Editing a nanobody against a Flavobacteriaceae NIPSNAP protein

The starting design was a 119-residue nanobody (VHH) set against helices and a strand of a NIPSNAP protein from Flavobacteriaceae.

Target sequence: MITCHLKYIIDPYQLAAFEDYSKRWIKIVNRLGGQHHGYFMPSEGANNIAYALFSFPSFADYENYRKKMFSKDDKECVEAFKIAEDTRCIISYERNFLRPVFE

Starting binder: QVQLQESGGGLVQPGGSLRLSCAASGFRVGRREMSWVRQAPGEGREWVSSIDNNPGFKYYADSVKGRFTIARDNVKNTLYLLMDSLKSDDTAVYYCARDFDFFLPFNSWGQGTQVTVSS

Structure prediction before any mutation:
Amino acid sequence: MITCHLKYIIDPYQLAAFEDYSKRWIKIVNRLGGQHHGYFMPSEGANNIAYALFSFPSFADYENYRKKMFSKDDKECVEAFKIAEDTRCIISYERNFLRPVFE
Amino acid sequence: QVQLQESGGGLVQPGGSLRLSCAASGFRVGRREMSWVRQAPGEGREWVSSIDNNPGFKYYADSVKGRFTIARDNVKNTLYLLMDSLKSDDTAVYYCARDFDFFLPFNSWGQGTQVTVSS
Repeated sequence: MITCHLKYIIDPYQLAAFEDYSKRWIKIVNRLGGQHHGYFMPSEGANNIAYALFSFPSFADYENYRKKMFSKDDKECVEAFKIAEDTRCIISYERNFLRPVFE
Repeated sequence: QVQLQESGGGLVQPGGSLRLSCAASGFRVGRREMSWVRQAPGEGREWVSSIDNNPGFKYYADSVKGRFTIARDNVKNTLYLLMDSLKSDDTAVYYCARDFDFFLPFNSWGQGTQVTVSS
């Protein structure tokens, strides 16, 4: 099992757009064979940093997810990406792959 | 100011090889997800390959896996696409992109570099 950690630098004037994007990606990851652990929006402190965590059983499953997320035939992905495209709510992001540890 | 300049395209025979380059300025290629996309005549943009900013995993479309290799040189601030075993279906203009920028309209792209595989 692998866990993807995303740190987003977002436009603080576009938080509502990023939240809409986030809700859509939770559903998309779960549909495409992942387990989404949630998006974490700014609350107290910096107003422009958000995080997301999701897992896949293997890198092969993650690779299949990546191919499907870029497919023009996947209407949900196209619609979600259009939010980011139209609003520029995502300024940058950083991705790390982590090994999860559970009790 | 962010700029991307593609080069290295050309005319090759089927089975030939090319190395594309993407010189970047205004940001560090090692700190961003970088991608190659292509557009054949009369077609929409097709994602080809990506390399993560950290840890640098490489991803390929099924149509190019095993034939193309994405790489970057952080010292030269340059992204590469090594293309082997070229087919006529690989004929396209190739563009590099930063992050999610491959979803943007073409006016946010460089000129690209033409690859033509004649058969």

All structures and changes in binding were computed, and none was checked by measurement. Numbering runs sequentially along each chain, without an antibody scheme.

Binder Glu33 (CDR1) and Asp52 (CDR2) formed salt bridges with target Arg66 and Arg95. CDR2 also covered target Phe59, Tyr62 and Phe97, while framework Trp47 rested on target Lys67 and Phe70. A largely hydrophobic CDR3 lay across target Phe70, Phe81, Arg88, Ile90 and Tyr93. This design was the first template for edits.

The first variant carried R32H, N53P, F103L and L104Y. Binder Arg32 (CDR1) and Asn53 (CDR2) had only grazed the target strand; in CDR3, Phe103 had touched target Phe70 and Phe81, and Leu104 target Arg88. The predicted grip stayed about the same, and the template was kept. Tyr104 reached target Ala84, Arg88 and Ile90, hydrogen bonding to the Ile90 backbone, but Leu103 held only target Phe81, and the other edited residues made no lasting contact. Gains and losses may have cancelled.

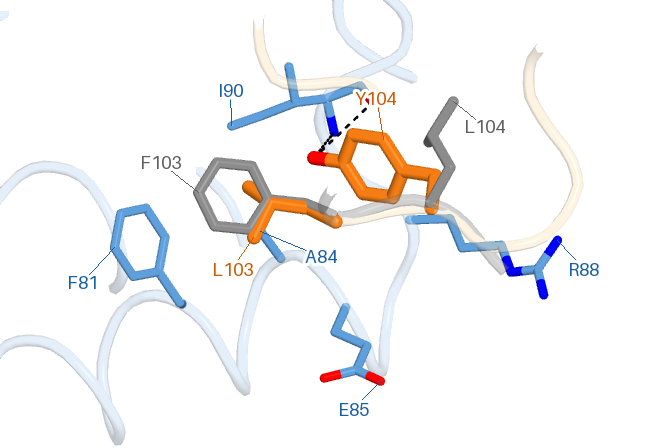
L104Y and F103L near target Phe81, Ala84, Arg88 and Ile90, with the old binder laid onto the new pose, old side chains gray, new ones orange and target residues blue. Here and below, any dashes link polar atoms that lie close in one sampled model; the text goes by what most predictions agree on, which may be fewer bonds.

Next came R32N, E33Q, F57I and F100V. Binder Arg32 had skimmed the strand, Glu33 had paired with target Arg66 and Arg95, Phe57 had covered target Phe59 and Phe97, and Phe100 target Ile90 and Tyr93. Given these edits, the binder was expected to bind worse. No reliable pose emerged. Removing the charge that faced the arginines was a plausible cause, though it was not isolated.

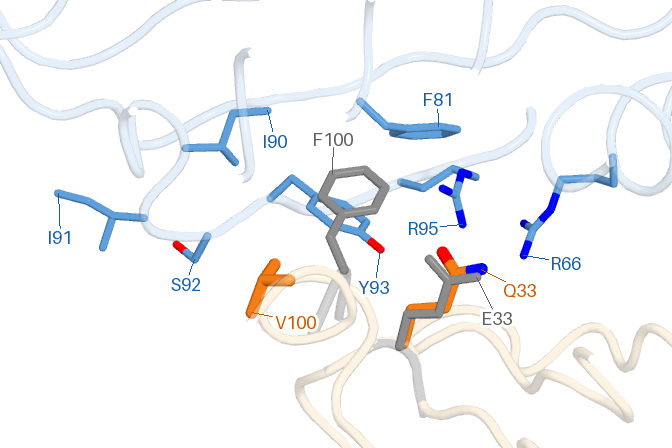
F100V and E33Q near target Arg66, Ile90, Tyr93 and Arg95, with the variant laid onto the earlier pose.

F100Y and F102M changed the CDR3 rings that had lain on target Ile90 and Tyr93 and on target Phe70, respectively. Once they were made, the predicted interaction was roughly preserved, and the template stayed. The variant could not be placed with confidence, so contacts offered no explanation.

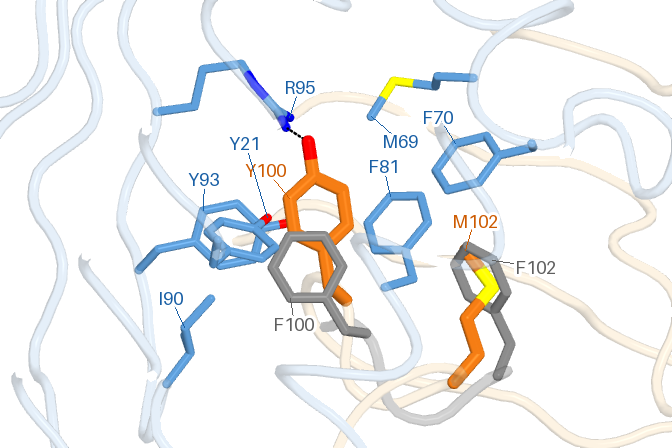
F100Y and F102M with target Phe70, Phe81, Ile90 and Tyr93.

The binder was then altered by P55T, D101E, L104Y and P105G. Its Pro55 (CDR2) had rested on target Phe97 and its Leu104 on target Arg88; Asp101 had no stable partner, and Pro105 just reached target Glu85. The modelled grip tightened, and this variant became the template. Thr55 kept target Phe97, Tyr104 settled on target Ala84 and Glu85, and binder Asn54 bonded to the backbone of target Arg95, although the bridge from binder Asp52 to target Arg66 went. Glycine may have let CDR3 settle more freely, but no single edit could be credited.

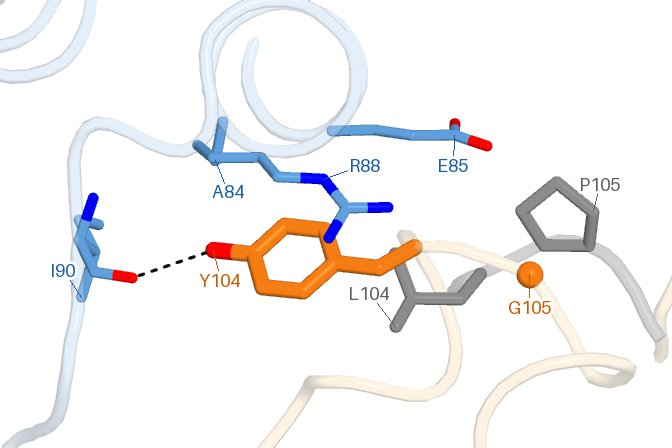
L104Y and P105G with target Ala84, Glu85, Arg88 and Ile90.

F57H and F106E followed. Binder Phe57 had leaned on target Phe59, and Phe106 in CDR3 had no regular contact. With both edits the binder was predicted to bind better, and both were carried forward. His57 stayed on target Phe59, and Glu106 brushed target Glu85. Binder Arg32 gained target Ser92, Phe102 moved from target Phe70 to Glu85, and Phe103 left target Phe81. The benefit may have come from this rearrangement, since the edited residues added little directly.

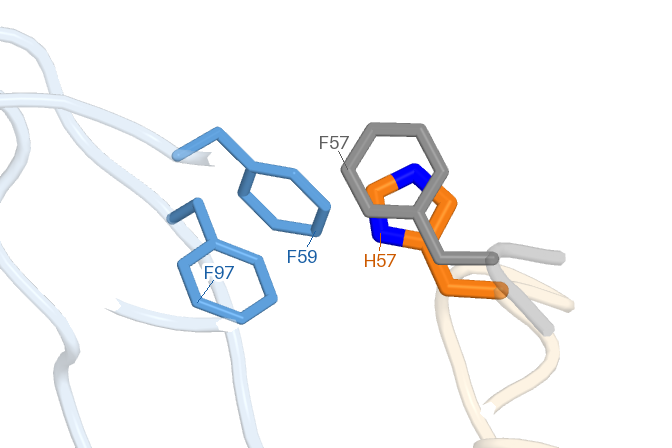
F57H with target Phe59 and Phe97.

F103I alone replaced a CDR3 ring that sat on target Phe70. Once it was made, the computed interaction strengthened, and the variant became the template. Ile103 still met target Phe70, binder Asp52 regained target Arg66, and binder Phe100 reached target Tyr21. The smaller, branched side chain probably kept the hydrophobic contact while letting the rest of the binder seat better.

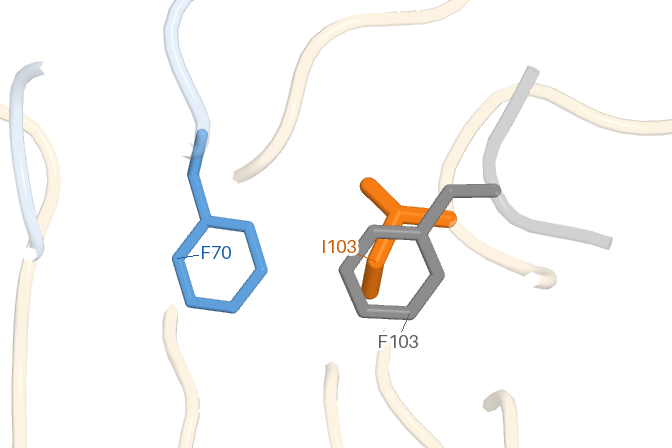
F103I with target Phe70.

The binder was next altered by G105S, where glycine had scarcely reached target Glu85. Its predicted grip was much as before, so glycine stayed. Ser105 hydrogen bonded to target Glu85, perhaps only replacing bonds that both had made with water.

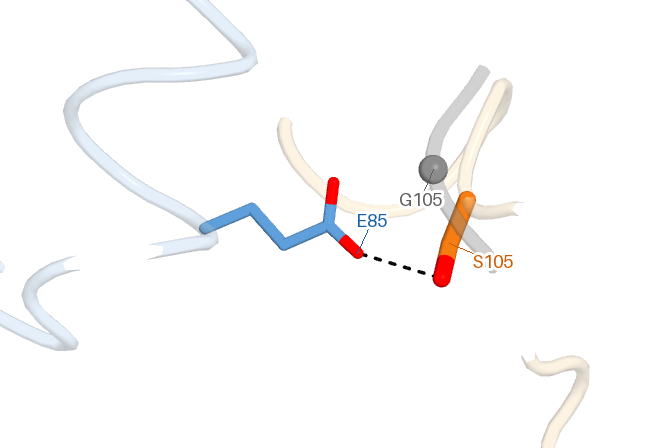
G105S with target Glu85.

R32H and E106R were tried together. In this template, binder Arg32 bonded to the backbone of target Ile91 and lay against Ser92, while binder Glu106 made a backbone hydrogen bond to target Glu85. Given these edits, the binder was expected to bind far worse. Neither new residue held a contact, and binder Asn53 lost its bond to the backbone of target Tyr93. Histidine was probably too short to hold the strand. It had been tolerated in the first variant, when Arg32 was hardly engaged.

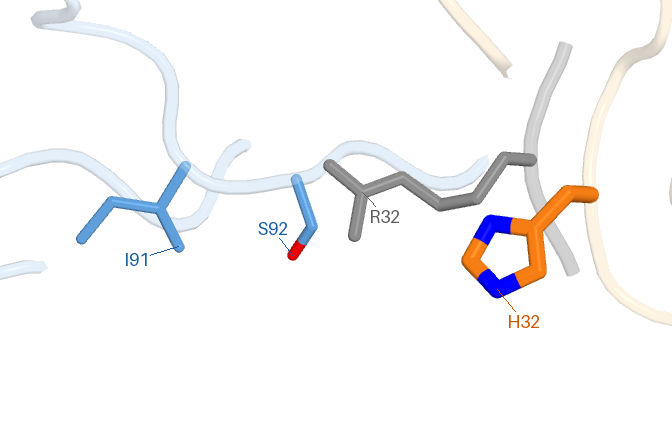
R32H with target Ile91 and Ser92.

F102D and G105V changed binder Phe102, which lay on target Glu85 and Arg88, and Gly105, at the edge of that glutamate. Once they were made, the modelled interaction was severely undermined. Asp102 formed a salt bridge with target Arg88 and Val105 met target Glu85, but binder Asp52, Phe100 and Tyr104 lost target Arg66, Ile90 and Lys72, respectively. The new charge pair apparently could not offset a missing ring, a stiffer loop, or both.

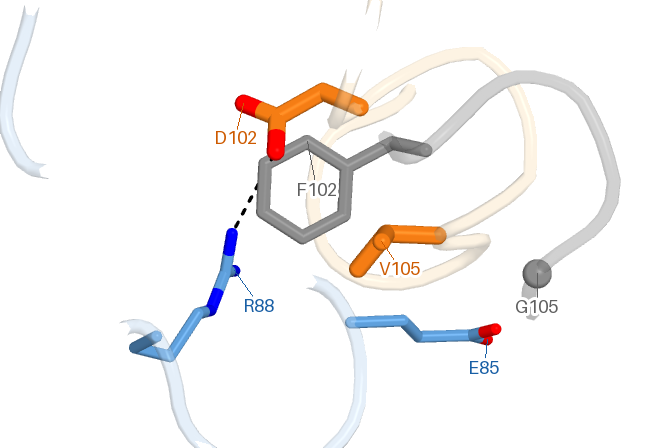
F102D and G105V with target Glu85 and Arg88.

Another variant combined R28T and H57Y. Binder Arg28 (CDR1) had no lasting contact, and His57 touched target Phe59 and Phe97. The computed grip was about unchanged, and the template stood. Thr28 remained unengaged, while Tyr57 kept target Phe59 and exchanged Phe97 for packing and a hydrogen bond with Glu63, possibly an even trade.

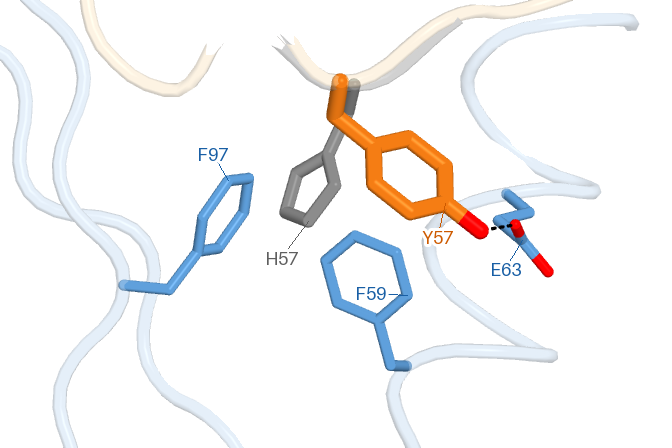
H57Y with target Phe59, Glu63 and Phe97.

H57Y was also made alone, replacing the same histidine against target Phe59 and Phe97. The binder was predicted to bind about as well, and histidine stayed. This time Tyr57 touched only target Phe59, suggesting that the bond to target Glu63 was not dependable.

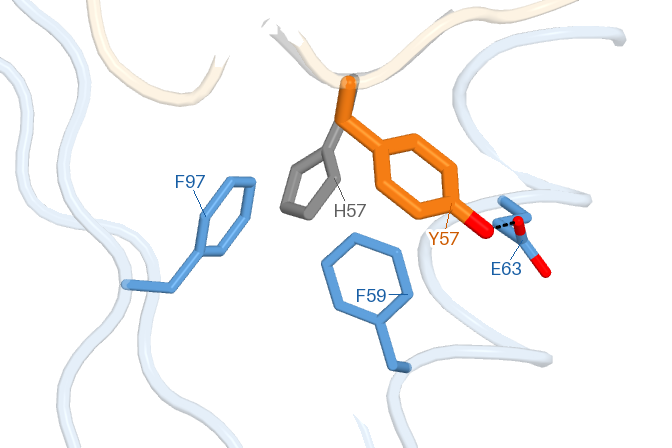
H57Y alone, with target Phe59, Glu63 and Phe97.

Y59P replaced a CDR2 tyrosine spread over target Tyr62, Glu63 and Arg66. Once it was made, the predicted interaction weakened. Pro59 retained only target Arg66, which lost its bridge to binder Asp52, although binder His57 picked up target Glu63. Proline likely covered too little of the helix and may have distorted the binder's backbone.

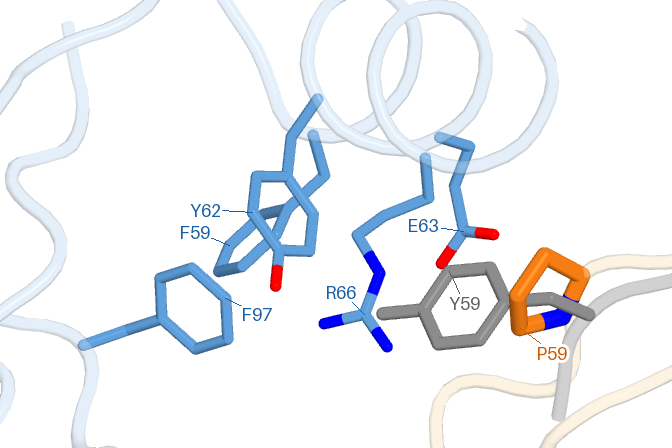
Y59P with target Tyr62, Glu63 and Arg66.

The binder was altered by H57Y and F102L, at residues that had touched target Phe59 and Phe97, and target Glu85 and Arg88, respectively. Its predicted grip loosened greatly, and no trustworthy pose was obtained. Because H57Y alone had been neutral, F102L was the likelier cause, suggesting that hydrophobicity could not substitute for the flat ring.

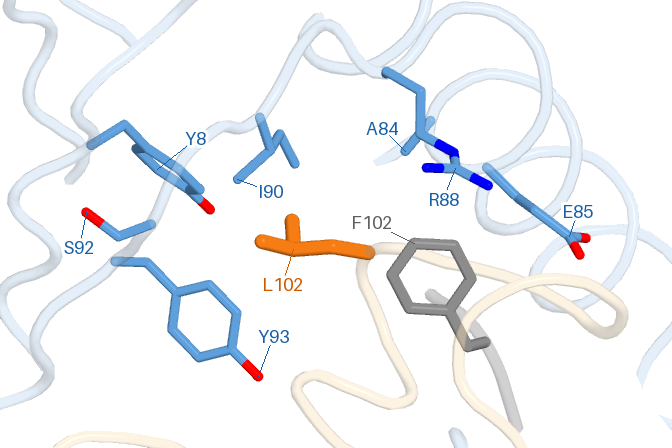
F102L near target Ala84, Glu85, Arg88 and Ile90, with the variant laid onto the earlier pose.

R32S and E101A shortened binder Arg32, on target Ile91 and Ser92, and binder Glu101, on target Ala84. With this pair, the binder was expected to bind much worse. Neither small residue kept a contact, and binder Phe100 lost target Tyr21 and its backbone bond to target Tyr93. Lost reach at either position may have loosened the binder along the strand.

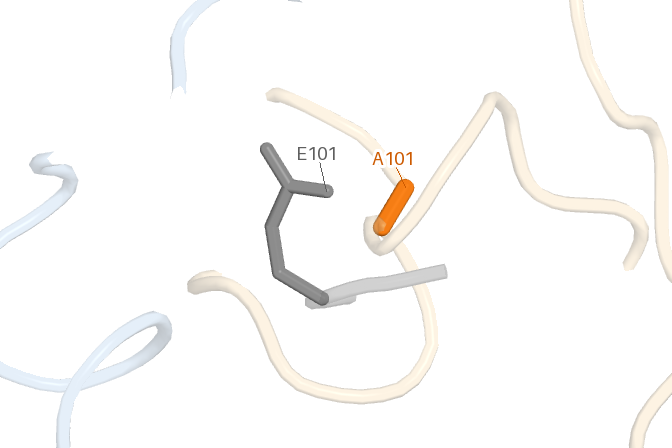
E101A with the old binder laid onto the new pose and no target residue close enough to draw.

V29F, R32Y, G105S and E106R came together. Binder Val29 (CDR1) had no steady partner, Arg32 held target Ile91 and Ser92, Gly105 grazed target Glu85, and Glu106 bonded to it. Once the edits were made, the computed interaction was greatly undermined. Of the new residues, only Ser105 even brushed the target, and binder Glu33, Asn53 and Asn54 lost contacts at target Tyr93 and Glu94. Removal of binder Arg32 was again a suspect, though never tested alone.

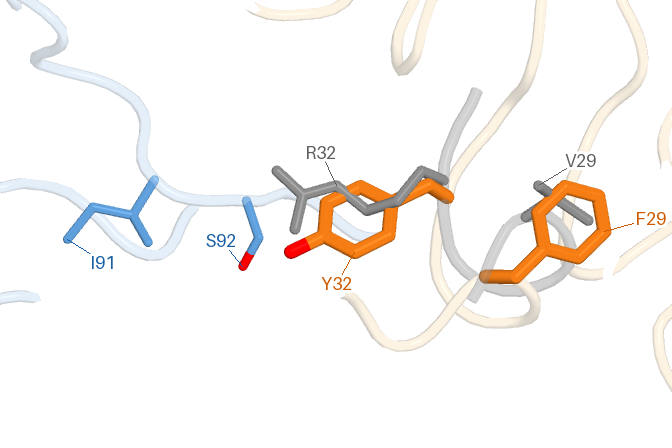
R32Y and V29F with target Ile91 and Ser92.

The binder was then altered by H57M and E106K, replacing the histidine on target Phe59 and Phe97 and the glutamate bonded to target Glu85. Its modelled grip held about level, and the template was retained. Met57 kept both aromatic partners. Lys106 only skimmed target Glu85, while binder Glu101 gained target Phe81 and Glu85. This tolerance of a positive charge suggested that the earlier E106R variants had suffered more from losing Arg32.

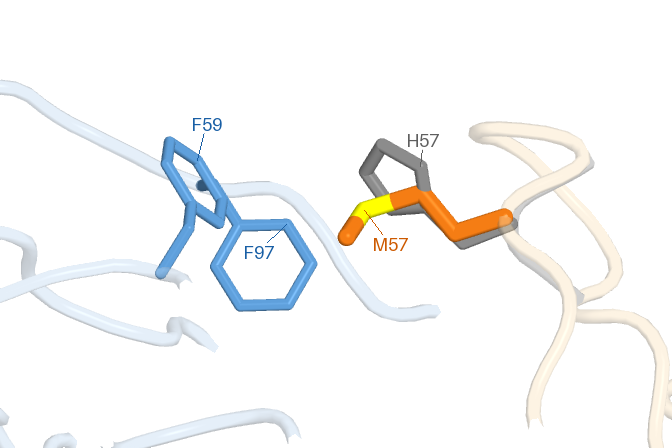
H57M with target Phe59 and Phe97.

D99F, E101D, F102W and G105Y all fell in CDR3. Binder Asp99 had touched target Tyr93, Glu101 target Ala84, and Phe102 target Glu85 and Arg88, with Gly105 just reaching target Glu85. Given these edits, the binder was predicted to bind far worse. The pose shifted: Phe99 and Trp102 both met target Phe70, Tyr105 met target Arg88, Asp101 had no stable contact, and binder Arg32 left the strand. The added bulk probably pushed the binder out of its seat.

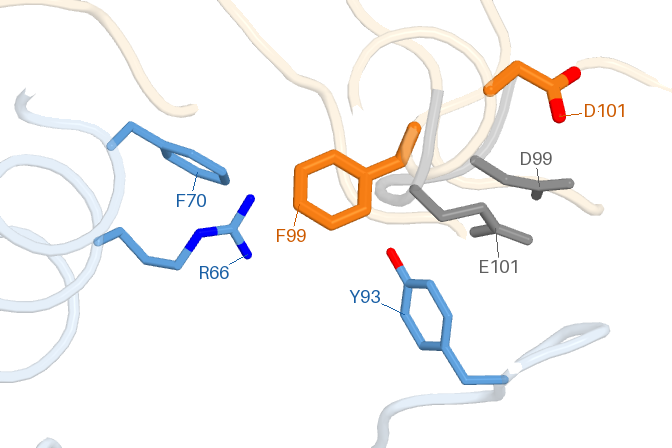
E101D and D99F near target Arg66, Phe70 and Tyr93, with the old binder laid onto the new pose.

The best design overall was the template completed by F103I, carrying P55T, F57H, D101E, F103I, L104Y, P105G and F106E. It was predicted to bind far better than the start, with a confidently modelled interface.

Final binder: QVQLQESGGGLVQPGGSLRLSCAASGFRVGRREMSWVRQAPGEGREWVSSIDNNTGHKYYADSVKGRFTIARDNVKNTLYLLMDSLKSDDTAVYYCARDFEFIYGENSWGQGTQVTVSS

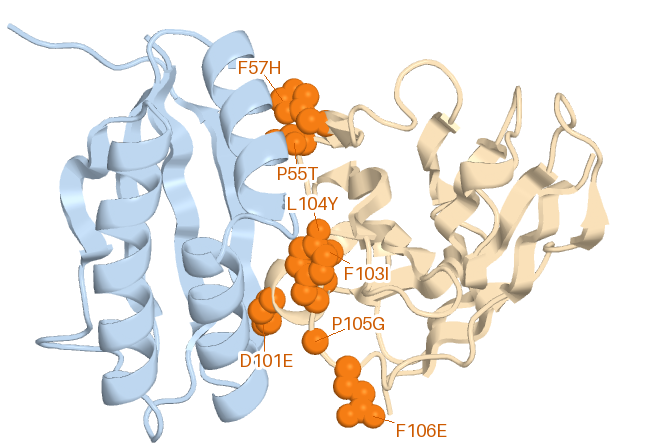
The whole final complex, with the target pale blue, the binder pale orange and side chains that differ from the start as orange spheres.

Against this target, the predictions favored acidic residues at binder positions 33 and 52, facing target Arg66 and Arg95. They also favored hydrogen bonds along the target strand from Ile91 to Glu94, supplied by binder Arg32, Asn53, Asn54 and the Phe100 backbone. Aromatic side chains carried much of the packing: binder Tyr59 on the helix around target Tyr62, Phe100 among target Tyr21, Phe70, Phe81, Ile90 and Tyr93, and Phe102 across target Glu85 and Arg88. Target Phe70 was also covered by binder Trp47, Ile103 and Tyr104, whose final contacts ran from target Phe70 to Lys72. Isoleucine over phenylalanine at 103 was the only predicted gain isolated to one edit.

Binder position 57 accepted histidine, tyrosine or methionine, and 105 accepted glycine or serine. The predictions disfavored proline at 59 and, on the evidence of combined edits, replacing an engaged Arg32, exchanging Phe102 for aspartate or leucine, or crowding CDR3 with large rings. They gave little reward to a new hydrogen bond or salt bridge for its own sake, and favored designs that held the target's strand, arginines and aromatic surface together.